# Side-chain swaps in a minibinder against a PEP-CTERM protein

The target was a PEP-CTERM sorting domain-containing protein from Pseudomonadota.

Target sequence: MKKHLLVSALALSMAAPFASAAGFSDNFNAGLSGWTLLGDVAAGNGVVALTSASATYEDDIGLTLNLSGNDPLEAGLPGGLEQSLGLAFGALDGGILSQATEGSALLRSVQVSAGDRLSFDWMLSTMDTAGAGFGLDYAFVVIGGQRFDLGTAAQADVPGAPYAMQTGWSRFDYVFTTGGTVSLGIGVVDVFDYTASTQLQLDNFSITAVPEPEAHALMLAGLGLVGAVARRRRA

Starting binder: MNKIELYIEANKRMLAGEFKSFDEVKAFIKKNADDELSLFSDSQLLAIKNRLVQDMLQAGKTPPPDLLLKKKV

Here is the predicted structure of the unmutated complex.
Amino acid sequence: MKKHLLVSALALSMAAPFASAAGFSDNFNAGLSGWTLLGDVAAGNGVVALTSASATYEDDIGLTLNLSGNDPLEAGLPGGLEQSLGLAFGALDGGILSQATEGSALLRSVQVSAGDRLSFDWMLSTMDTAGAGFGLDYAFVVIGGQRFDLGTAAQADVPGAPYAMQTGWSRFDYVFTTGGTVSLGIGVVDVFDYTASTQLQLDNFSITAVPEPEAHALMLAGLGLVGAVARRRRA
Amino acid sequence: MNKIELYIEANKRMLAGEFKSFDEVKAFIKKNADDELSLFSDSQLLAIKNRLVQDMLQAGKTPPPDLLLKKKV
């Protein structure tokens, strides 16, 4: 009886390792369900856009760049962007005279296994032209409390109305090193001042599950064989 | 003082309780700047004000009341 249960449990365990977590994708055509929106975030035309542009005054040379009607969050004040993303005070700063001032982000939790791949396309558009001053607006990803930079306003060297310059589309890729529930944030910030708004666009978001290597299946099959041999010796 | 030195010293003095208002911070910056290039724009001064508030709160200190006024430098 108990040896049959062990064999049955081993067989179910072998099936379980081949049933990796389902992948996750978001083309944003169904809106932003499942994401927490921080600041100015909007979905449309098959992409998500996040801006550092204020809704409450229109100071981008007479342009209205705010998309949602919600102001960007203060970066480091209580209730601001860093706190909302679960980051320490100053975690979005680039250094002296390069502190983050305000910004917007998407936030969610994801269920992943080690080896799963996160990827998405992004594009930065900015009024903060290269060489304009100290500190450059930038876009970032936060994965499990660790910040990764996507790009800065300095990389925006292609004209892109209504913004002055844009980077073109690029791809972010990340392979998870641990499994479980992971906090994921994606955002954009103004740096050193509140002017010269910047936009981050996102598309083709996915987390792709990677199948467990066949070595685990062979190891589980080997354990089953050892159990069968032990049962014969007892008999 | 250049911009970096002004920023560091203003922060240090604010945390030490040497400023009672943001006008005193602006006066300190103007008095001690090496040149016009060492001064800050109004938008940059607003960012400094908000950072000084955050630094005082992180240190468990009460910022001077006028620093808590939104969008005013």

All structures and outcomes below were computed predictions, and none was measured.

## 1. S43A and I48V

After the swaps S43A and I48V, predicted affinity was lower than for the starting design. In the binder's third helix, S43 had hydrogen-bonded to the backbone of target Y194, whereas I48 had made no consistent contact. The mutant could not be placed reliably on the target. Loss of the serine hydroxyl was a plausible cause, although the pairing left the effect of I48V unknown.

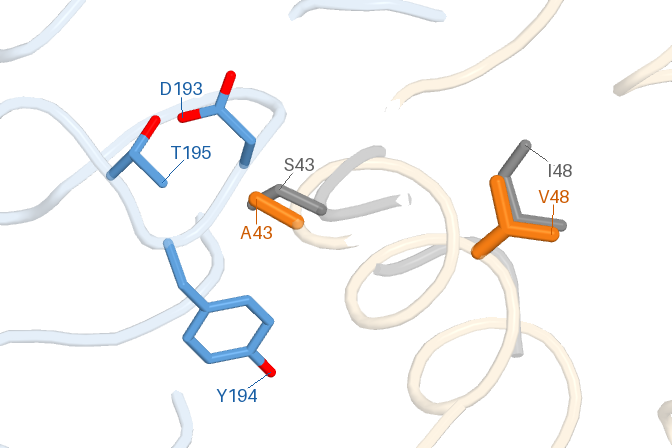
S43A and I48V near target D193, Y194 and T195, with old side chains in gray, new ones in orange and target residues in blue. Here and below, any dashes link polar atoms that lie close in one sampled model; the discussion ignores those that don't recur across predictions.

## 2. Q44F and R51N

Together, Q44F and R51N appeared to hurt predicted binding severely. Both sites lay in helix 3, where Q44 had rested against target F192, and R51 had touched target F89 and formed a salt bridge with target D93. No dependable binding arrangement emerged. Short, neutral asparagine could not replace that salt bridge, but the bulky phenylalanine may also have been responsible.

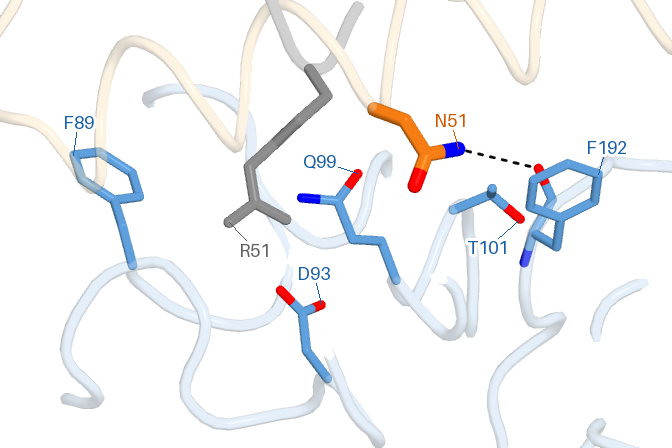
R51N with target F89, D93, Q99, T101 and F192.

## 3. A47V

As modelled, A47V was a large loss for binding. A47, in helix 3, had sat against target Y194, and with valine the binder's placement became uncertain. The helix probably approached the target too closely here to accommodate a branched side chain.

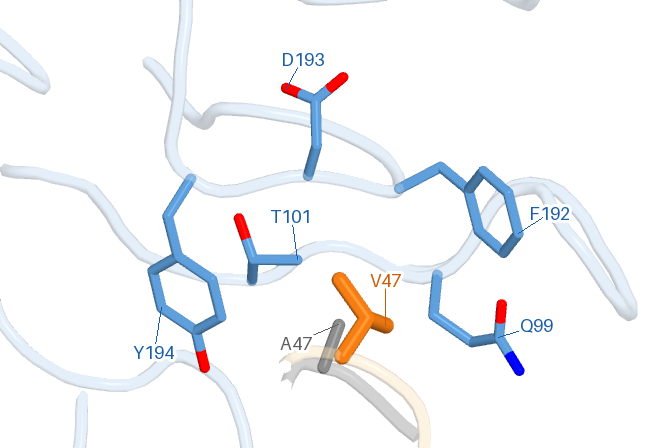
A47V among target Q99, T101, F192, D193 and Y194.

## 4. Q44W

Q44W was expected to weaken the complex greatly. Glutamine had lain against target F192, but the tryptophan mutant gave no trustworthy complex. Along with mutant 2, this suggested that position 44 had little room for an aromatic ring, despite its aromatic neighbour.

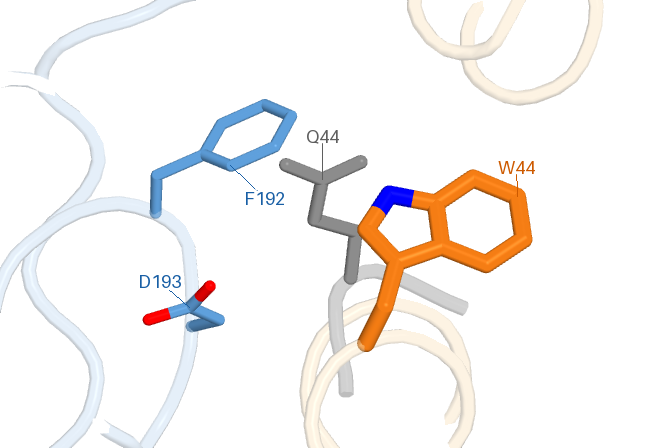
Q44W beside target F192 and D193.

## 5. Q54I

The Q54I mutant was predicted to bind less strongly. Isoleucine kept this helix 3 position against target G76, L77 and F89, but binder A47 lost contact with target Y194. Isoleucine's branching close to the backbone may have altered how the helix sat. The starting design remained the running best.

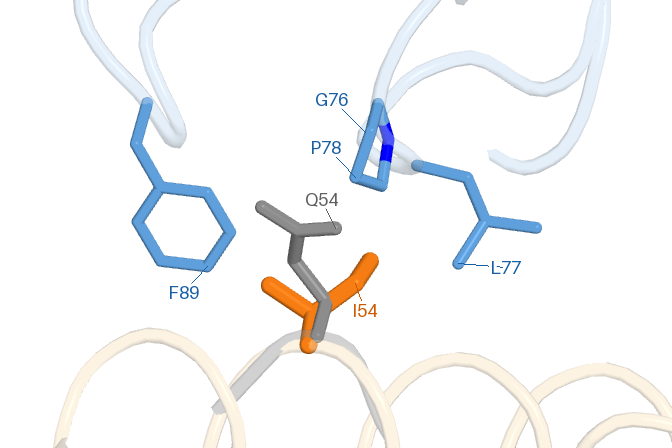
Q54I with target G76, L77, P78 and F89.

## 6. N11H and R51K

N11H with R51K left the design a stronger predicted binder. Position 11, in helix 1, made no consistent target contact before or after. K51 preserved the salt bridge to target D93 but gave up arginine's contact with target F89. Elsewhere, binder F40 reached target L97, and binder Q54 exchanged its packing against target L77 for a hydrogen bond to target E82.

The slimmer lysine may have let nearby residues settle while retaining the charge, but neither swap was tested alone. Both were carried forward in the new running best.

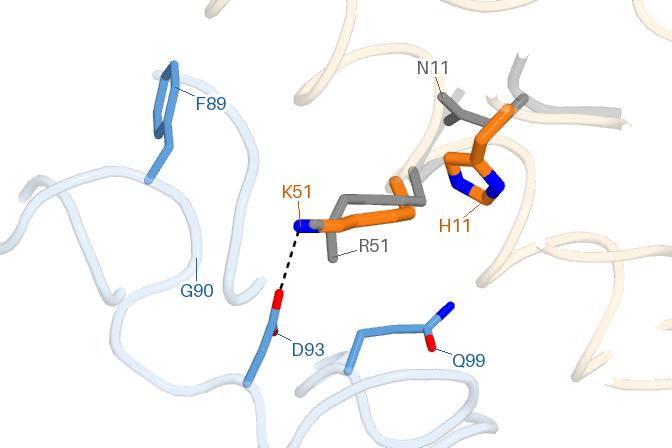
R51K and N11H, shown with target F89, G90, D93 and Q99.

## 7. Q58Y and K72V

After Q58Y and K72V, computed affinity fell below that of the running best. Tyrosine at position 58 in helix 3 touched target F89, as glutamine had. In the binder's terminal loop, valine lost the contact K72 had made with target Y57, and binder I4 also parted from target F134. These losses may have explained the decline, though neither swap could be singled out.

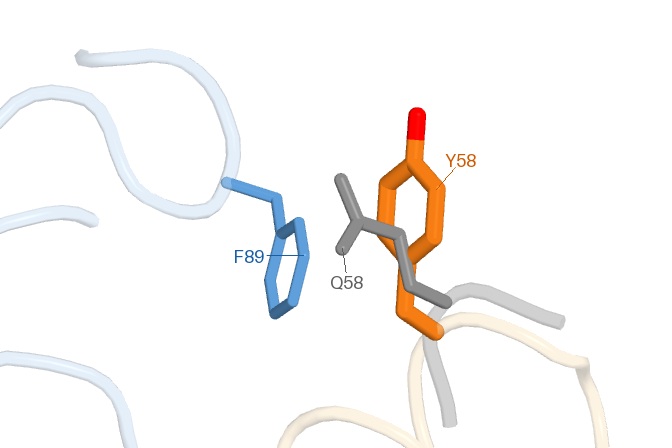
Q58Y beside target F89.

## 8. K71R

K71R appeared neutral for predicted binding. In the running best, this loop lysine had no persistent partner. Arginine reached target Y57, and binder Q58 gained a hydrogen bond to the backbone of target F89. The added contacts brought no evident benefit, and the swap was not kept.

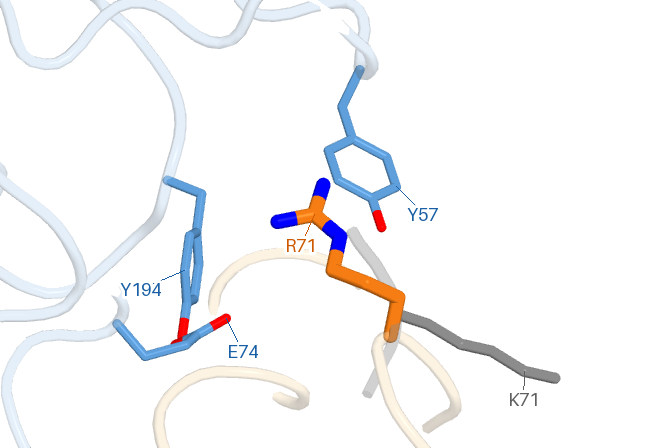
K71R with target Y57, E74 and Y194.

## 9. F40Y

By prediction, F40Y amounted to a large loss for binding. The loop residue F40 had touched target L97 and F192, whereas tyrosine retained only F192. Contacts along helix 1 also changed: binder I4 traded target F134 for I96, binder Y7 lost target L97, and binder I8 lost target I96. The added hydroxyl may have fitted poorly in this hydrophobic patch and disturbed the packing around it.

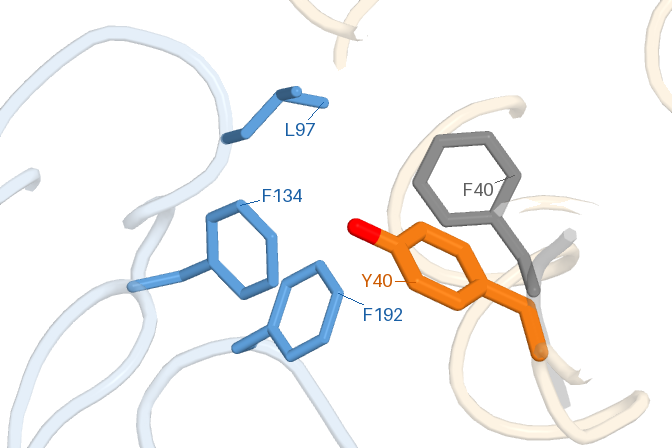
F40Y among target L97, F134 and F192.

## 10. A47L and L57F

The pair A47L and L57F was expected to weaken the complex sharply. In the running best, the backbone of A47 had hydrogen-bonded to target Q99. Leucine instead pressed against target T101 and F192, while binder F40 lost target L97. Farther along helix 3, F57 kept leucine's contact with target P78.

Fresh contacts from binder I4 and K51 did not compensate. Crowding at position 47 would agree with the A47V result, although L57F may have contributed.

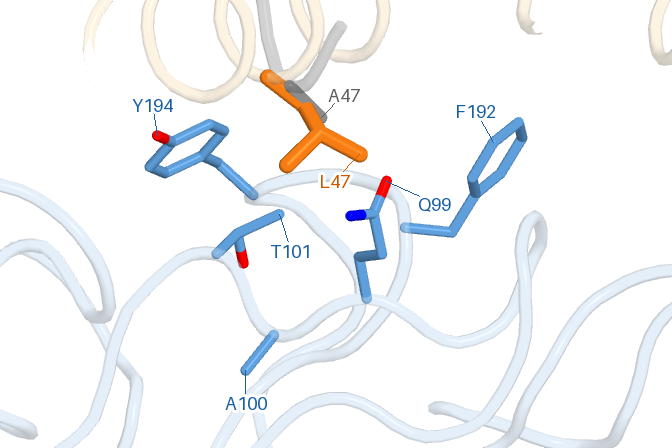
A47L with target Q99, A100, T101, F192 and Y194.

## 11. L46I and L57D

The mutant carrying L46I and L57D was predicted to bind far less strongly. In helix 3, L46 had leaned on target Y194 and L57 on target P78, but the mutant had no well-defined position on the target. Aspartate brought charge to a nonpolar contact, and isoleucine changed the shape offered to the tyrosine ring. Either could have been costly.

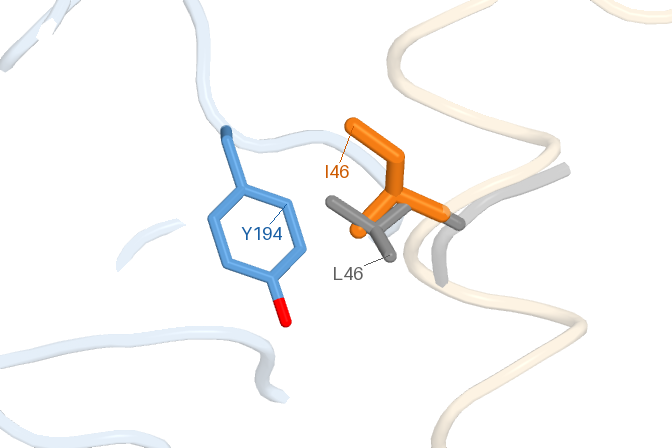
L46I beside target Y194.

## 12. D55Y

D55Y made the design a stronger binder in the prediction. D55, in helix 3, had no regular target contact, and tyrosine only grazed target Q99. The clearer changes lay elsewhere: binder I4 gained target L97 and G133, binder Y7 traded target I96 for F134, and binder F40 lost target L97.

Direct contact therefore did little to explain the gain. Removing a negative charge or subtly reseating the helices may have helped. D55Y joined N11H and R51K in the running best.

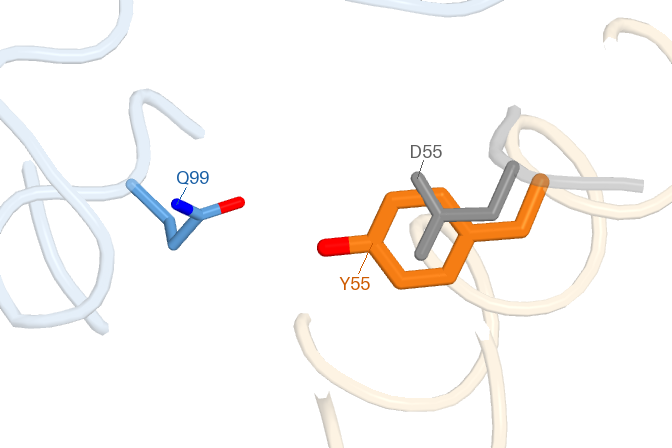
D55Y near target Q99.

## 13. I4E and K51R

After I4E and K51R, predicted affinity was far lower. I4, in helix 1, had nestled against target L97, G133 and F134, whereas glutamate touched only target I96. The binder shifted, and its Y7, I8 and H11 lost target F134, L97 and I96, respectively.

Arginine kept the salt bridge with target D93 and also reached target F89 and the backbone of A100. A charge in the hydrophobic patch was thus the likelier problem, though undoing R51K may have added to it.

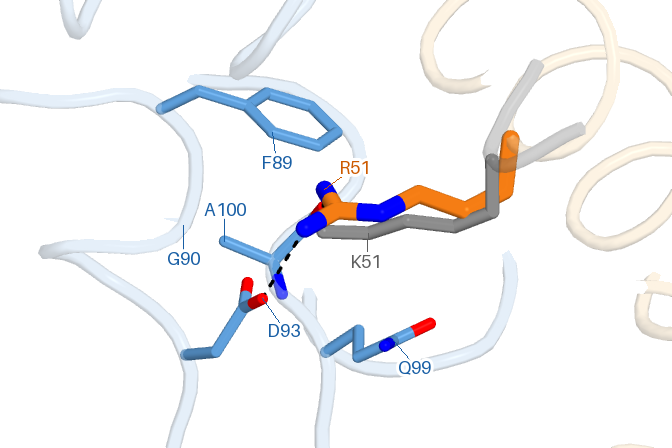
K51R with target F89, G90, D93, Q99 and A100.

## 14. K71R with Y55 present

On the updated running best, K71R again seemed to make no real difference to predicted binding. Lysine had lacked a stable contact, while arginine both lay against target Y57 and hydrogen-bonded to it. Perhaps this terminal loop was too mobile for such contacts to count for much. The swap was set aside.

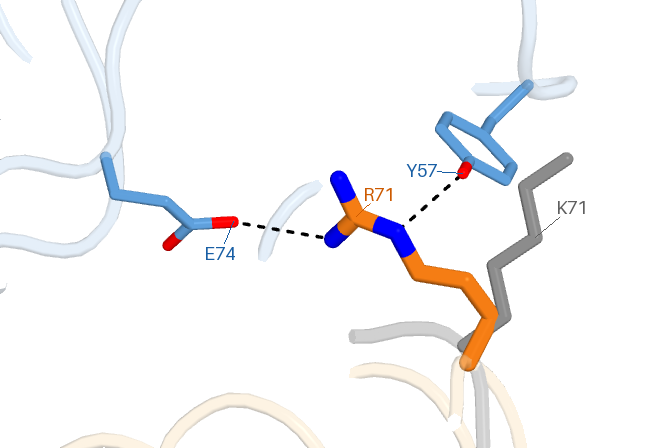
K71R near target Y57 and E74.

## 15. Q54L

As computed, Q54L was of little consequence for binding. Glutamine had hydrogen-bonded to target E82 and the backbone of target G76. Leucine gave up those bonds, stayed against target G76 and F89, and added G90. Among other adjustments, binder Q44 gained a hydrogen bond to target D193, and binder K51 lost its bond to target Q99.

The gains may have balanced the losses, and the swap was not adopted. Leucine suits helices better than isoleucine, which might explain the contrast with Q54I, although the backgrounds differed.

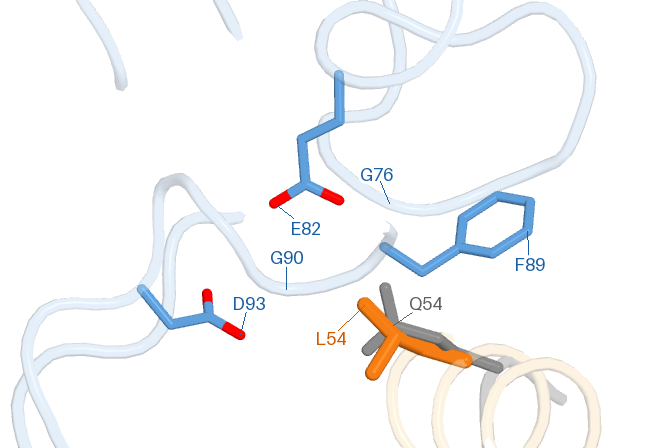
Q54L with target G76, E82, F89, G90 and D93.

## The resulting design

Mutant 12, carrying N11H, R51K and D55Y, was best overall. Its interface was modelled with confidence, and its predicted binding far surpassed that of the start.

Final binder: MNKIELYIEAHKRMLAGEFKSFDEVKAFIKKNADDELSLFSDSQLLAIKNKLVQYMLQAGKTPPPDLLLKKKV

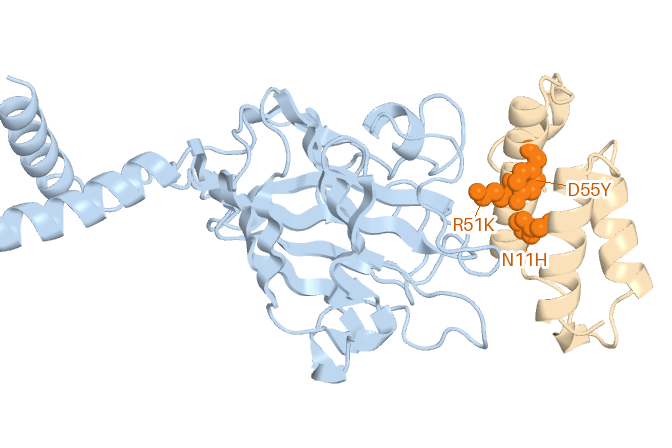
The final complex, with the target pale blue, the binder pale orange and side chains that differ from the start as orange spheres.

## What the predictions favored

The predictions favored a hydrophobic face on helix 1, with binder I4, Y7 and I8 covering the patch around target I96, L97 and F134, and binder F40 meeting target F192 nearby. In helix 3, they favored a serine hydroxyl at 43, leucine at 46 and a small alanine at 47 around target Y194, to which binder N50 also hydrogen-bonded. Glutamine suited position 44, a positive side chain at 51 paired with target D93, and leucine at 57 met target P78. Position 54 accepted glutamine or leucine, and tyrosine was preferred to aspartate at 55. The evidence for positions 4, 11, 43, 46, 51 and 57 came only from paired swaps, and 7, 8 and 50 were never varied.

The predictions argued against enlarging A47, placing an aromatic ring at 44, adding a hydroxyl to F40 or using isoleucine at 54. Less certainly, they disfavored acidic side chains at the hydrophobic positions 4 and 57.